Biochemist: The target is a GP-PDE domain-containing protein from Arcobacteraceae.

Target sequence: MSFFNNFNKENLICAHRGFRKVFVENSLEAFISSLEFCDFIEFDIQFTKDYIPIITHDETLKRCSNISKLEEFKKYKPWYIKDLEFNQIKKLNYKKTKIASLEEFLILAKDKKIVFNLEIKQMQKEINEIKALEVLLLLLKKYNISCEILISSFNHNYLKYISQNSDFSIAVLDEEVKRKDLINYLKDLKAVSYNISKKAVNQLDINALKQNNIEVLVYTVNDQEEIKRLFKQGIKAVFTDYIPKS

Starting minibinder: MSDESDEEREERYEAAVPRSKKLIAQIHAIRARAGGGPLSPADEAEVERKKAEVRELLAPFEN

Here is the predicted structure of the unmutated complex.
């Protein structure tokens, strides 16, 4: 069952990192706060040294935590997530929020019936990519996640692994259109959507993709008139940093 | 030129956040009272009123 079957609407709003310009990005509080104002949420995962998937965007914890101000963490500068264990990361704070594990989010998601897009970031050096993907899939199965999730990545090899080892819906991310044979490429991956930068969306034949059961999603669109224009063009969803006015 | 800088806009949104969070918590309490089921018409109206207030508190960003 496709991810998009969760919705009775033609055009969808996705809260990018939980509306990151309104709430604290990638926080559980942001996700809860976003639910009344979007159709689904989006967030990023990174893997710790001990293979715990955590919800944060950057490969270091400098921007989204107080790690640089804590003496005990000075030796880990520049604070790559791959060099830290989750028990250490639990000590950190950011704007009165904690960095959540994916497991903590999944408990919340089952309780609140959250529909979500999980982005797998390019894994850092020393992380065993297959082991990390296996951990991800086992965790999703532990919490009976099925059609609630869309899994996306700029690293399409992660998506190939997921499509070969699960029935989860996947989305291919690109900053620009790189392939002449895009539709066949996406079908071979069993993608349900193509998630593309707003700078590149005009390169696409949106109708041809939809005729092949591939939706187009566009990131990051913060202008209301641009959102309306994209929806008129047949775009299924936009990722936005702000709560839309209407 | 009527646009705020990104920093000024973020500061104004951060100032609106405590009230918005309170309103959102009140929406969640109403829904929890219903146990995830349908809301009464009065509770539905209250939720919509609170959602509209959140949108208004945050609306000046786009102007």
């Amino acid at each position: 069952m496709s991810f998009f079957n969760n919705f009775n609407k033609e055009n969808l709003i996705c809260a990018h990192r939980g509306f990151r310009k309104v709430f604290v990005e990638n926080s559980l509080e942001a996700f809860i706060s976003s639910l009344e104002f979007c159709d689904f949420i989006e967030f990023d995962i990174q893997f710790t040294k001990d293979y715990i998937p955590i919800i944060t965007h950057d490969e270091t914890l400098k921007r989204c935590s107080n790690i640089s101000k804590l003496e005990e963490f000075k030796k880990y500068k520049p604070w790559y997530i791959k060099d830290l264990e989750f028990n250490q990361i639990k000590k950190l704070n950011y704007k009165k929020t904690k960095i959540a594990s994916l497991e903590e989010f999944l408990i919340l998601a089952k309780d609140k019936k959250i529909v979500f897009n999980l982005e797998i970031k390019q894994m850092q050096k020393e992380i065993n990519e297959i082991k990390a993907l296996e951990v991800l899939l086992l965790l999703l199965k532990k919490y009976n996640i099925s059609c609630e999730i869309l899994i996306s990545s700029f690293n399409h090899n992660y998506l190939k692994y997921i499509s070969q080892n699960s029935d989860f819906s996947i989305a291919v991310l690109d900053e620009e259109v790189k392939r002449k044979d895009l539709i066949n490429y996406l079908k071979d991956l069993k993608a349900v959507s193509y998630n593309i930068s707003k700078k590149a969306v005009n390169q696409l034949d949106i109708n041809a993709l939809k005729q092949n059961n591939i939706e187009v999603l566009v990131y990051t669109v913060n202008d209301q008139e641009e959102i309306k224009r994209l929806f008129k063009q047949g775009i299924k969803a936009v990722f936005t940093d702000y709560i839309p006015k209407s | 030129m009527s646009d705020e800088s990104d920093e000024e806009r973020e500061e104004r949104y951060e100032a609106a956040v405590p009230r918005s969070k309170k309103l959102i918590a009140q929406i969640h309490a109403i829904r929890a009272r219903a146990g995830g089921g349908p809301l009464s018409p009065a509770d539905e109206a209250e939720v919509e009123r609170k959602k509209a207030e959140v949108r208004e508190l945050l609306a000046p960003f786009e102007n």

All structures and binding effects here are computed rather than measured, and may be mistaken.

What does E10D+F61D+E62K do to the binder?

Structural biologist: It is predicted to be beneficial and becomes the template for further mutations. The binder gives up Glu10's salt bridge to target Lys95 and Phe61's contact with target Tyr242, but also sheds Glu62's negative charge beside target Asp223. It repositions, with Met1 reaching target His16, Glu42 and Glu119. Less repulsion may help, though no single mutation can be credited.

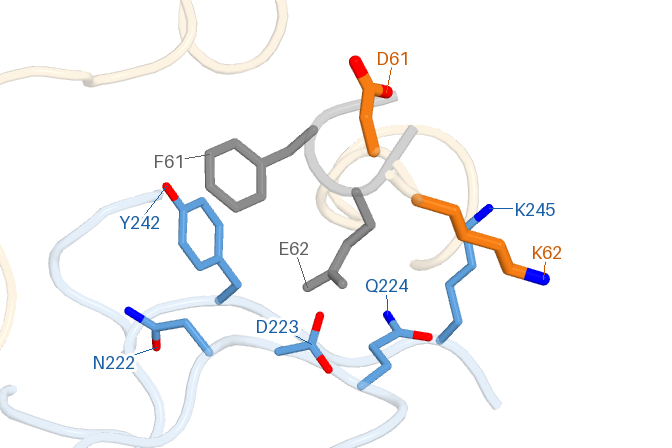
E62K and F61D are shown near target Asp223 and Tyr242, with old side chains gray, new ones orange and target residues blue. In every panel, a dashed line is a polar contact in that particular model; the description keeps to bonds found in a majority of the models.

Biochemist: What about Y13F+I27Q+L58A?

Structural biologist: It is predicted to be strongly deleterious. In the template, Tyr13 touches target Tyr242, Ile27 meets target Glu36, and Leu58 rests against target Val22 and Ile243. The candidate cannot be placed reliably, perhaps because it loses hydrophobic contact at binder position 27 or 58.

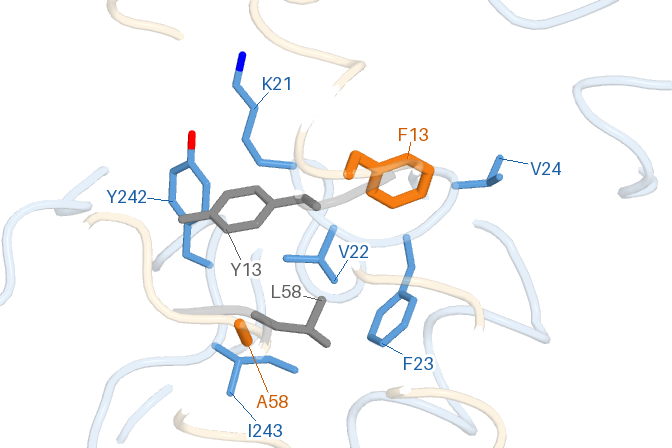
Y13F and L58A are overlaid on the template's pose near target Val22, Tyr242 and Ile243.

Biochemist: And R31H+K51G?

Structural biologist: That pair is predicted to diminish binding sharply. Binder Arg31, on the first helix, and Lys51, on the second, both form salt bridges with target Glu36. Histidine is mostly uncharged and glycine has no side chain, so both bridges probably disappear. No dependable arrangement emerges.

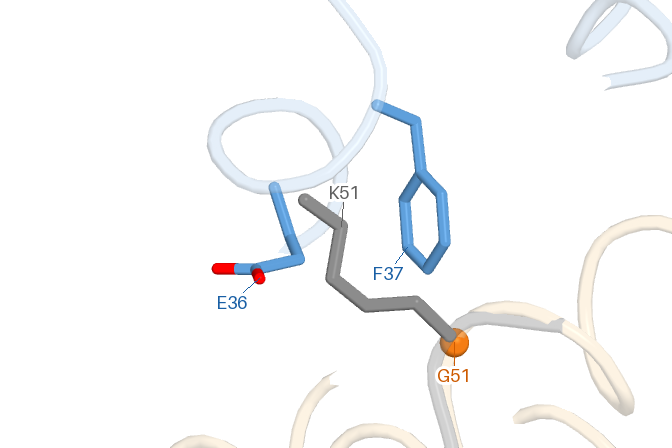
K51G is shown beside target Glu36 and Phe37.

Biochemist: How does H28Y fare?

Structural biologist: It is predicted to be neutral, so the template keeps His28, which touches target Ile32. Tyrosine preserves that contact, hydrogen-bonds to the same residue's backbone and reaches target Glu36. Changes elsewhere are mixed, and the extra contacts bring no evident advantage.

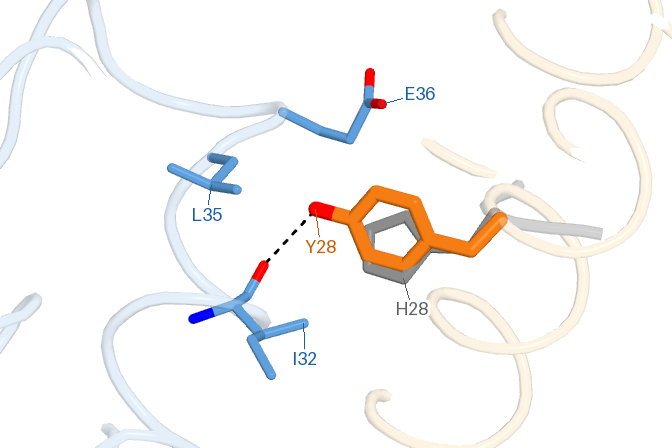
H28Y appears with target Ile32, Leu35 and Glu36.

Biochemist: What happens with R31Q?

Structural biologist: It is predicted to be severely deleterious, leaving no trustworthy placement. Glutamine can hydrogen-bond but cannot replace arginine's salt bridge to target Glu36. As a lone mutation, it suggests that binder Arg31's charge, and perhaps its reach, matters greatly.

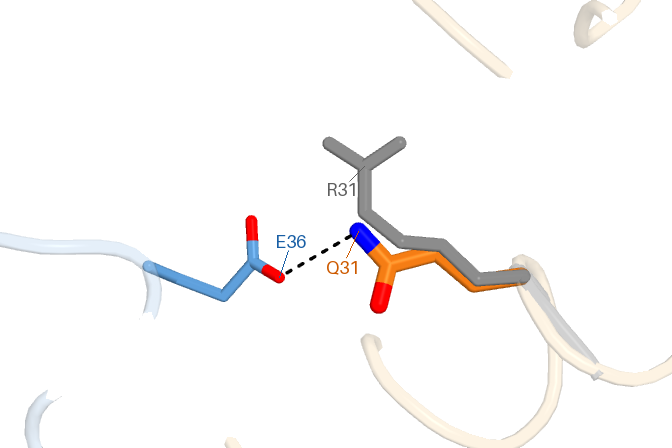
R31Q is drawn with target Glu36.

Biochemist: And Y13F by itself?

Structural biologist: It is predicted to boost binding and joins the template. The ring keeps its contact with target Tyr242 and adds Val22, a nonpolar neighbor that may suit it better without the hydroxyl. Binder Arg9 gains contacts with target Lys21 and Val24, while binder Asp10 forms a backbone hydrogen bond with that lysine. This points to I27Q, L58A or both in the earlier setback.

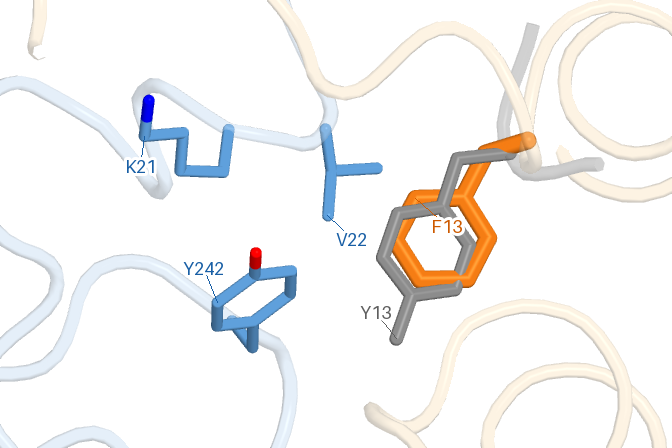
Y13F is shown among target Lys21, Val22 and Tyr242.

Biochemist: What does S2D+L58M do?

Structural biologist: It is predicted to be deleterious. Binder Ser2 has no stable partner, whereas aspartate engages target His57 and Lys121 but approaches negatively charged Glu175. Methionine keeps Leu58's partners, yet binder Phe13 loses target Val22 and binder Arg9 loses Val24. Repulsion or looser packing could outweigh the gains.

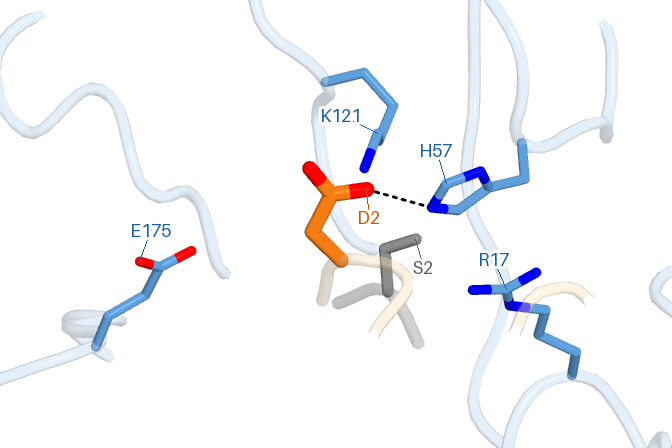
S2D appears with target His57, Lys121 and Glu175.

Biochemist: How about D10Y+R31H?

Structural biologist: The candidate is predicted to diminish binding greatly, and its position is uncertain. The template's Asp10 hydrogen-bonds to target Tyr242 and the backbone of target Lys21. A bulky ring might disturb that, but losing binder Arg31's salt bridge could be enough.

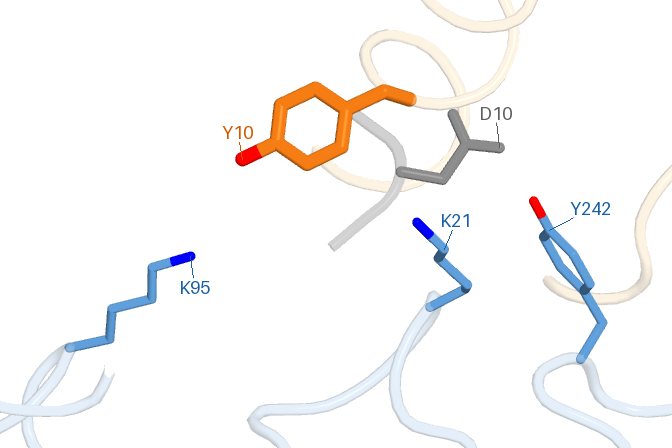
D10Y is overlaid on the template's pose near target Lys21, Lys95 and Tyr242.

Biochemist: What about R31E?

Structural biologist: It is predicted to be strongly deleterious. The salt bridge to target Glu36 gives way to two neighboring negative charges, and binder Lys51 loses its hydrogen bond to that residue's backbone. Like R31Q, this suggests a need for positive charge here.

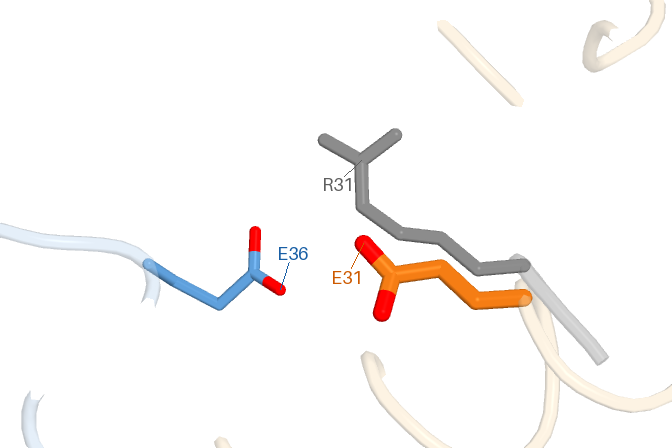
R31E is shown next to target Glu36.

Biochemist: And D10E+A52N+K62F?

Structural biologist: Together they are predicted to diminish binding substantially. Binder position 10 loses its hydrogen bonds, position 52 stays unengaged, and Phe62 only grazes target Lys245. The binder shifts, bringing its Ile24 against target Phe23 but drawing its Arg9 away from target Lys21, Val22 and Phe23. The responsible mutation is unclear.

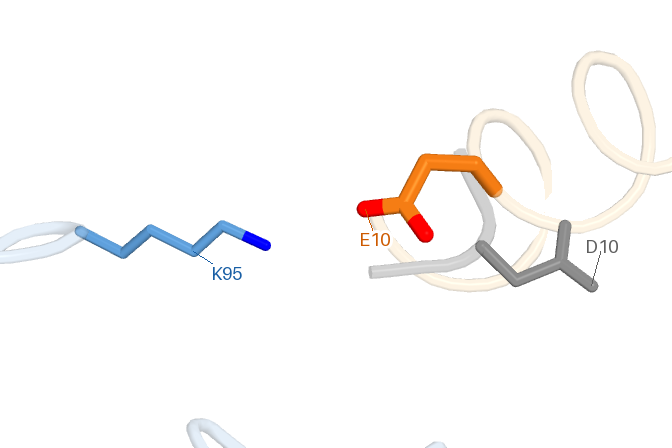
D10E is shown near target Lys95, with the old binder overlaid on the new pose.

Biochemist: What comes of D6P+D10E?

Structural biologist: It is predicted to be neutral, so the template stands. Binder Asp6's salt bridge to target Arg17 goes, as do Asp10's hydrogen bonds. In the shifted pose, binder Arg9 switches to target Tyr242 and binder Phe13 gains target Lys21, possibly compensating. D10E thus seems tolerable in some combinations.

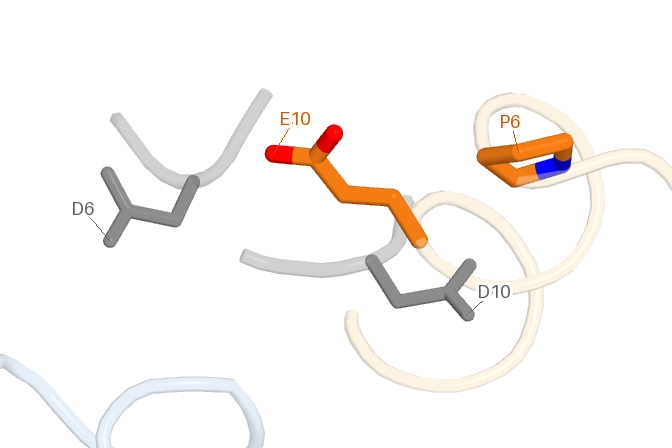
D6P and D10E are shown with the old binder overlaid on the new pose.

Biochemist: How does D10W+R31H fare?

Structural biologist: It is predicted to be highly deleterious, with no reliable placement. It removes binder side chains that bond to target Tyr242 and Glu36. Every replacement of binder Arg31 so far fares badly, so this says little about tryptophan itself.

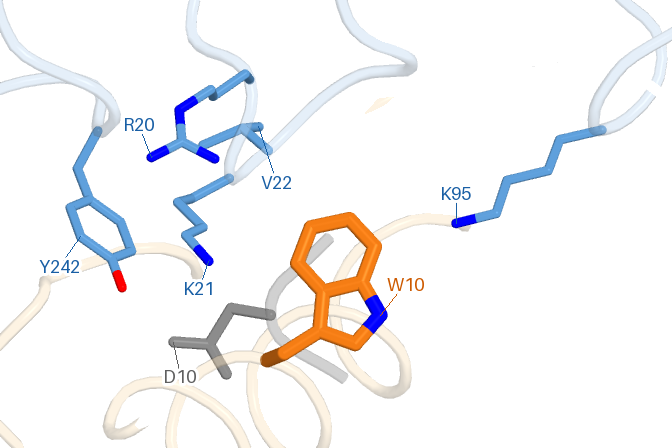
D10W appears with target Lys21, Lys95 and Tyr242.

Biochemist: What about V54M+R55T?

Structural biologist: This pair is predicted to diminish binding steeply. Methionine keeps Val54's contact with target Phe37 and adds Phe23. Threonine loses Arg55's contact with Phe37 and its hydrogen bond to the target's Pro244 backbone, plausibly for lack of reach. Binder Arg9 and Asp10 also lose contacts, and either mutation could contribute.

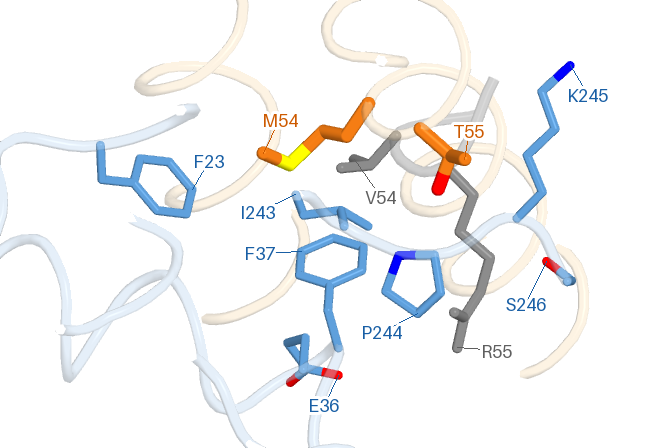
V54M and R55T are drawn with target Phe23, Phe37, Pro244 and Lys245.

Biochemist: And D10E+K21L?

Structural biologist: It is predicted to be beneficial and becomes the template. Binder position 21 surrenders a salt bridge to target Glu29 but stays against target Phe23, whose ring may prefer nonpolar leucine. Position 10 loses its hydrogen bonds and the binder shifts, with Arg9 moving to target Tyr242 and Phe13 gaining target Lys21. The neutral D6P+D10E rearranges similarly, hinting that leucine supplies the advantage, though no candidate isolates it.

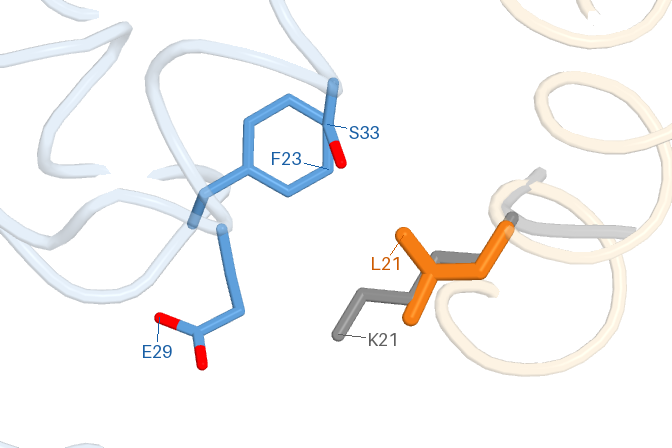
K21L is shown with target Phe23, Glu29 and Ser33.

Biochemist: What does D3G+R55F+K62Y do?

Structural biologist: It is predicted to be strongly deleterious. Binder loop positions 3 and 62 have no lasting partners before or after. Phenylalanine at 55 adds contacts with target Ile243 and Lys245 but cannot make arginine's hydrogen bond to the Pro244 backbone. Binder Arg9 also loses target Tyr242. Added packing apparently fails to compensate, although R55F is not isolated.

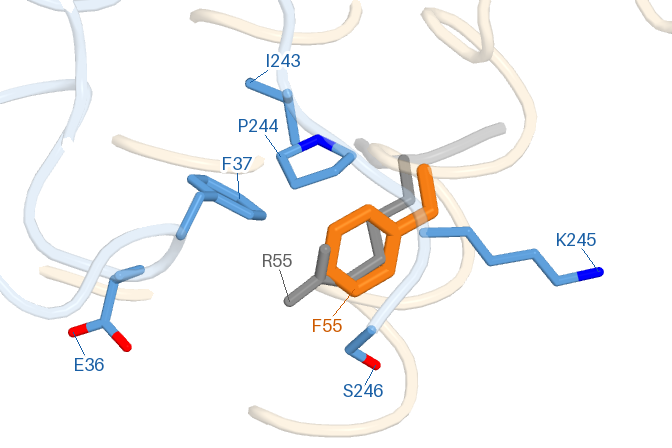
R55F appears with target Phe37, Ile243, Pro244 and Lys245.

Biochemist: Which design is best overall?

Structural biologist: The D10E+K21L candidate, which is predicted to bind far better than the starting design. It carries Y13F+K21L+F61D+E62K, with position 10 back to glutamate.

Its sequence is: MSDESDEEREERFEAAVPRSLKLIAQIHAIRARAGGGPLSPADEAEVERKKAEVRELLAPDKN

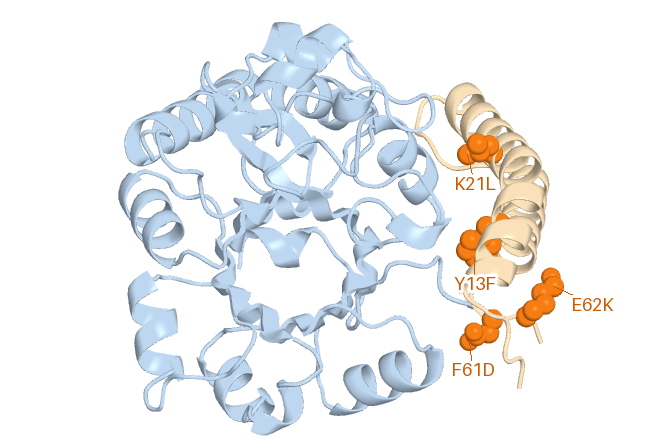
The final complex shows the target in pale blue and the binder in pale orange, with side chains that differ from the start as orange spheres.

Biochemist: So what does this target want from a binder?

Structural biologist: The predictions favor long, positive side chains around target Glu36: most clearly binder Arg31, alongside Lys51. They also appear to favor binder Arg55, which lies against target Phe37 and hydrogen-bonds to the Pro244 backbone.

Around these, they favor nonpolar packing: binder Phe13 against target Val22 and Tyr242, Leu21 against Phe23, Ile24 and Val54 against Phe37, Ile27 along Glu36, and Leu58 against Val22. Binder Arg9 adds a hydrogen bond to target Tyr242.

They argue against neutralizing or reversing the charge at binder position 31 and, less directly, against replacing Lys51 or Arg55 or giving up hydrophobic bulk at 27 and 58. Extra contacts alone do not ensure better predicted binding.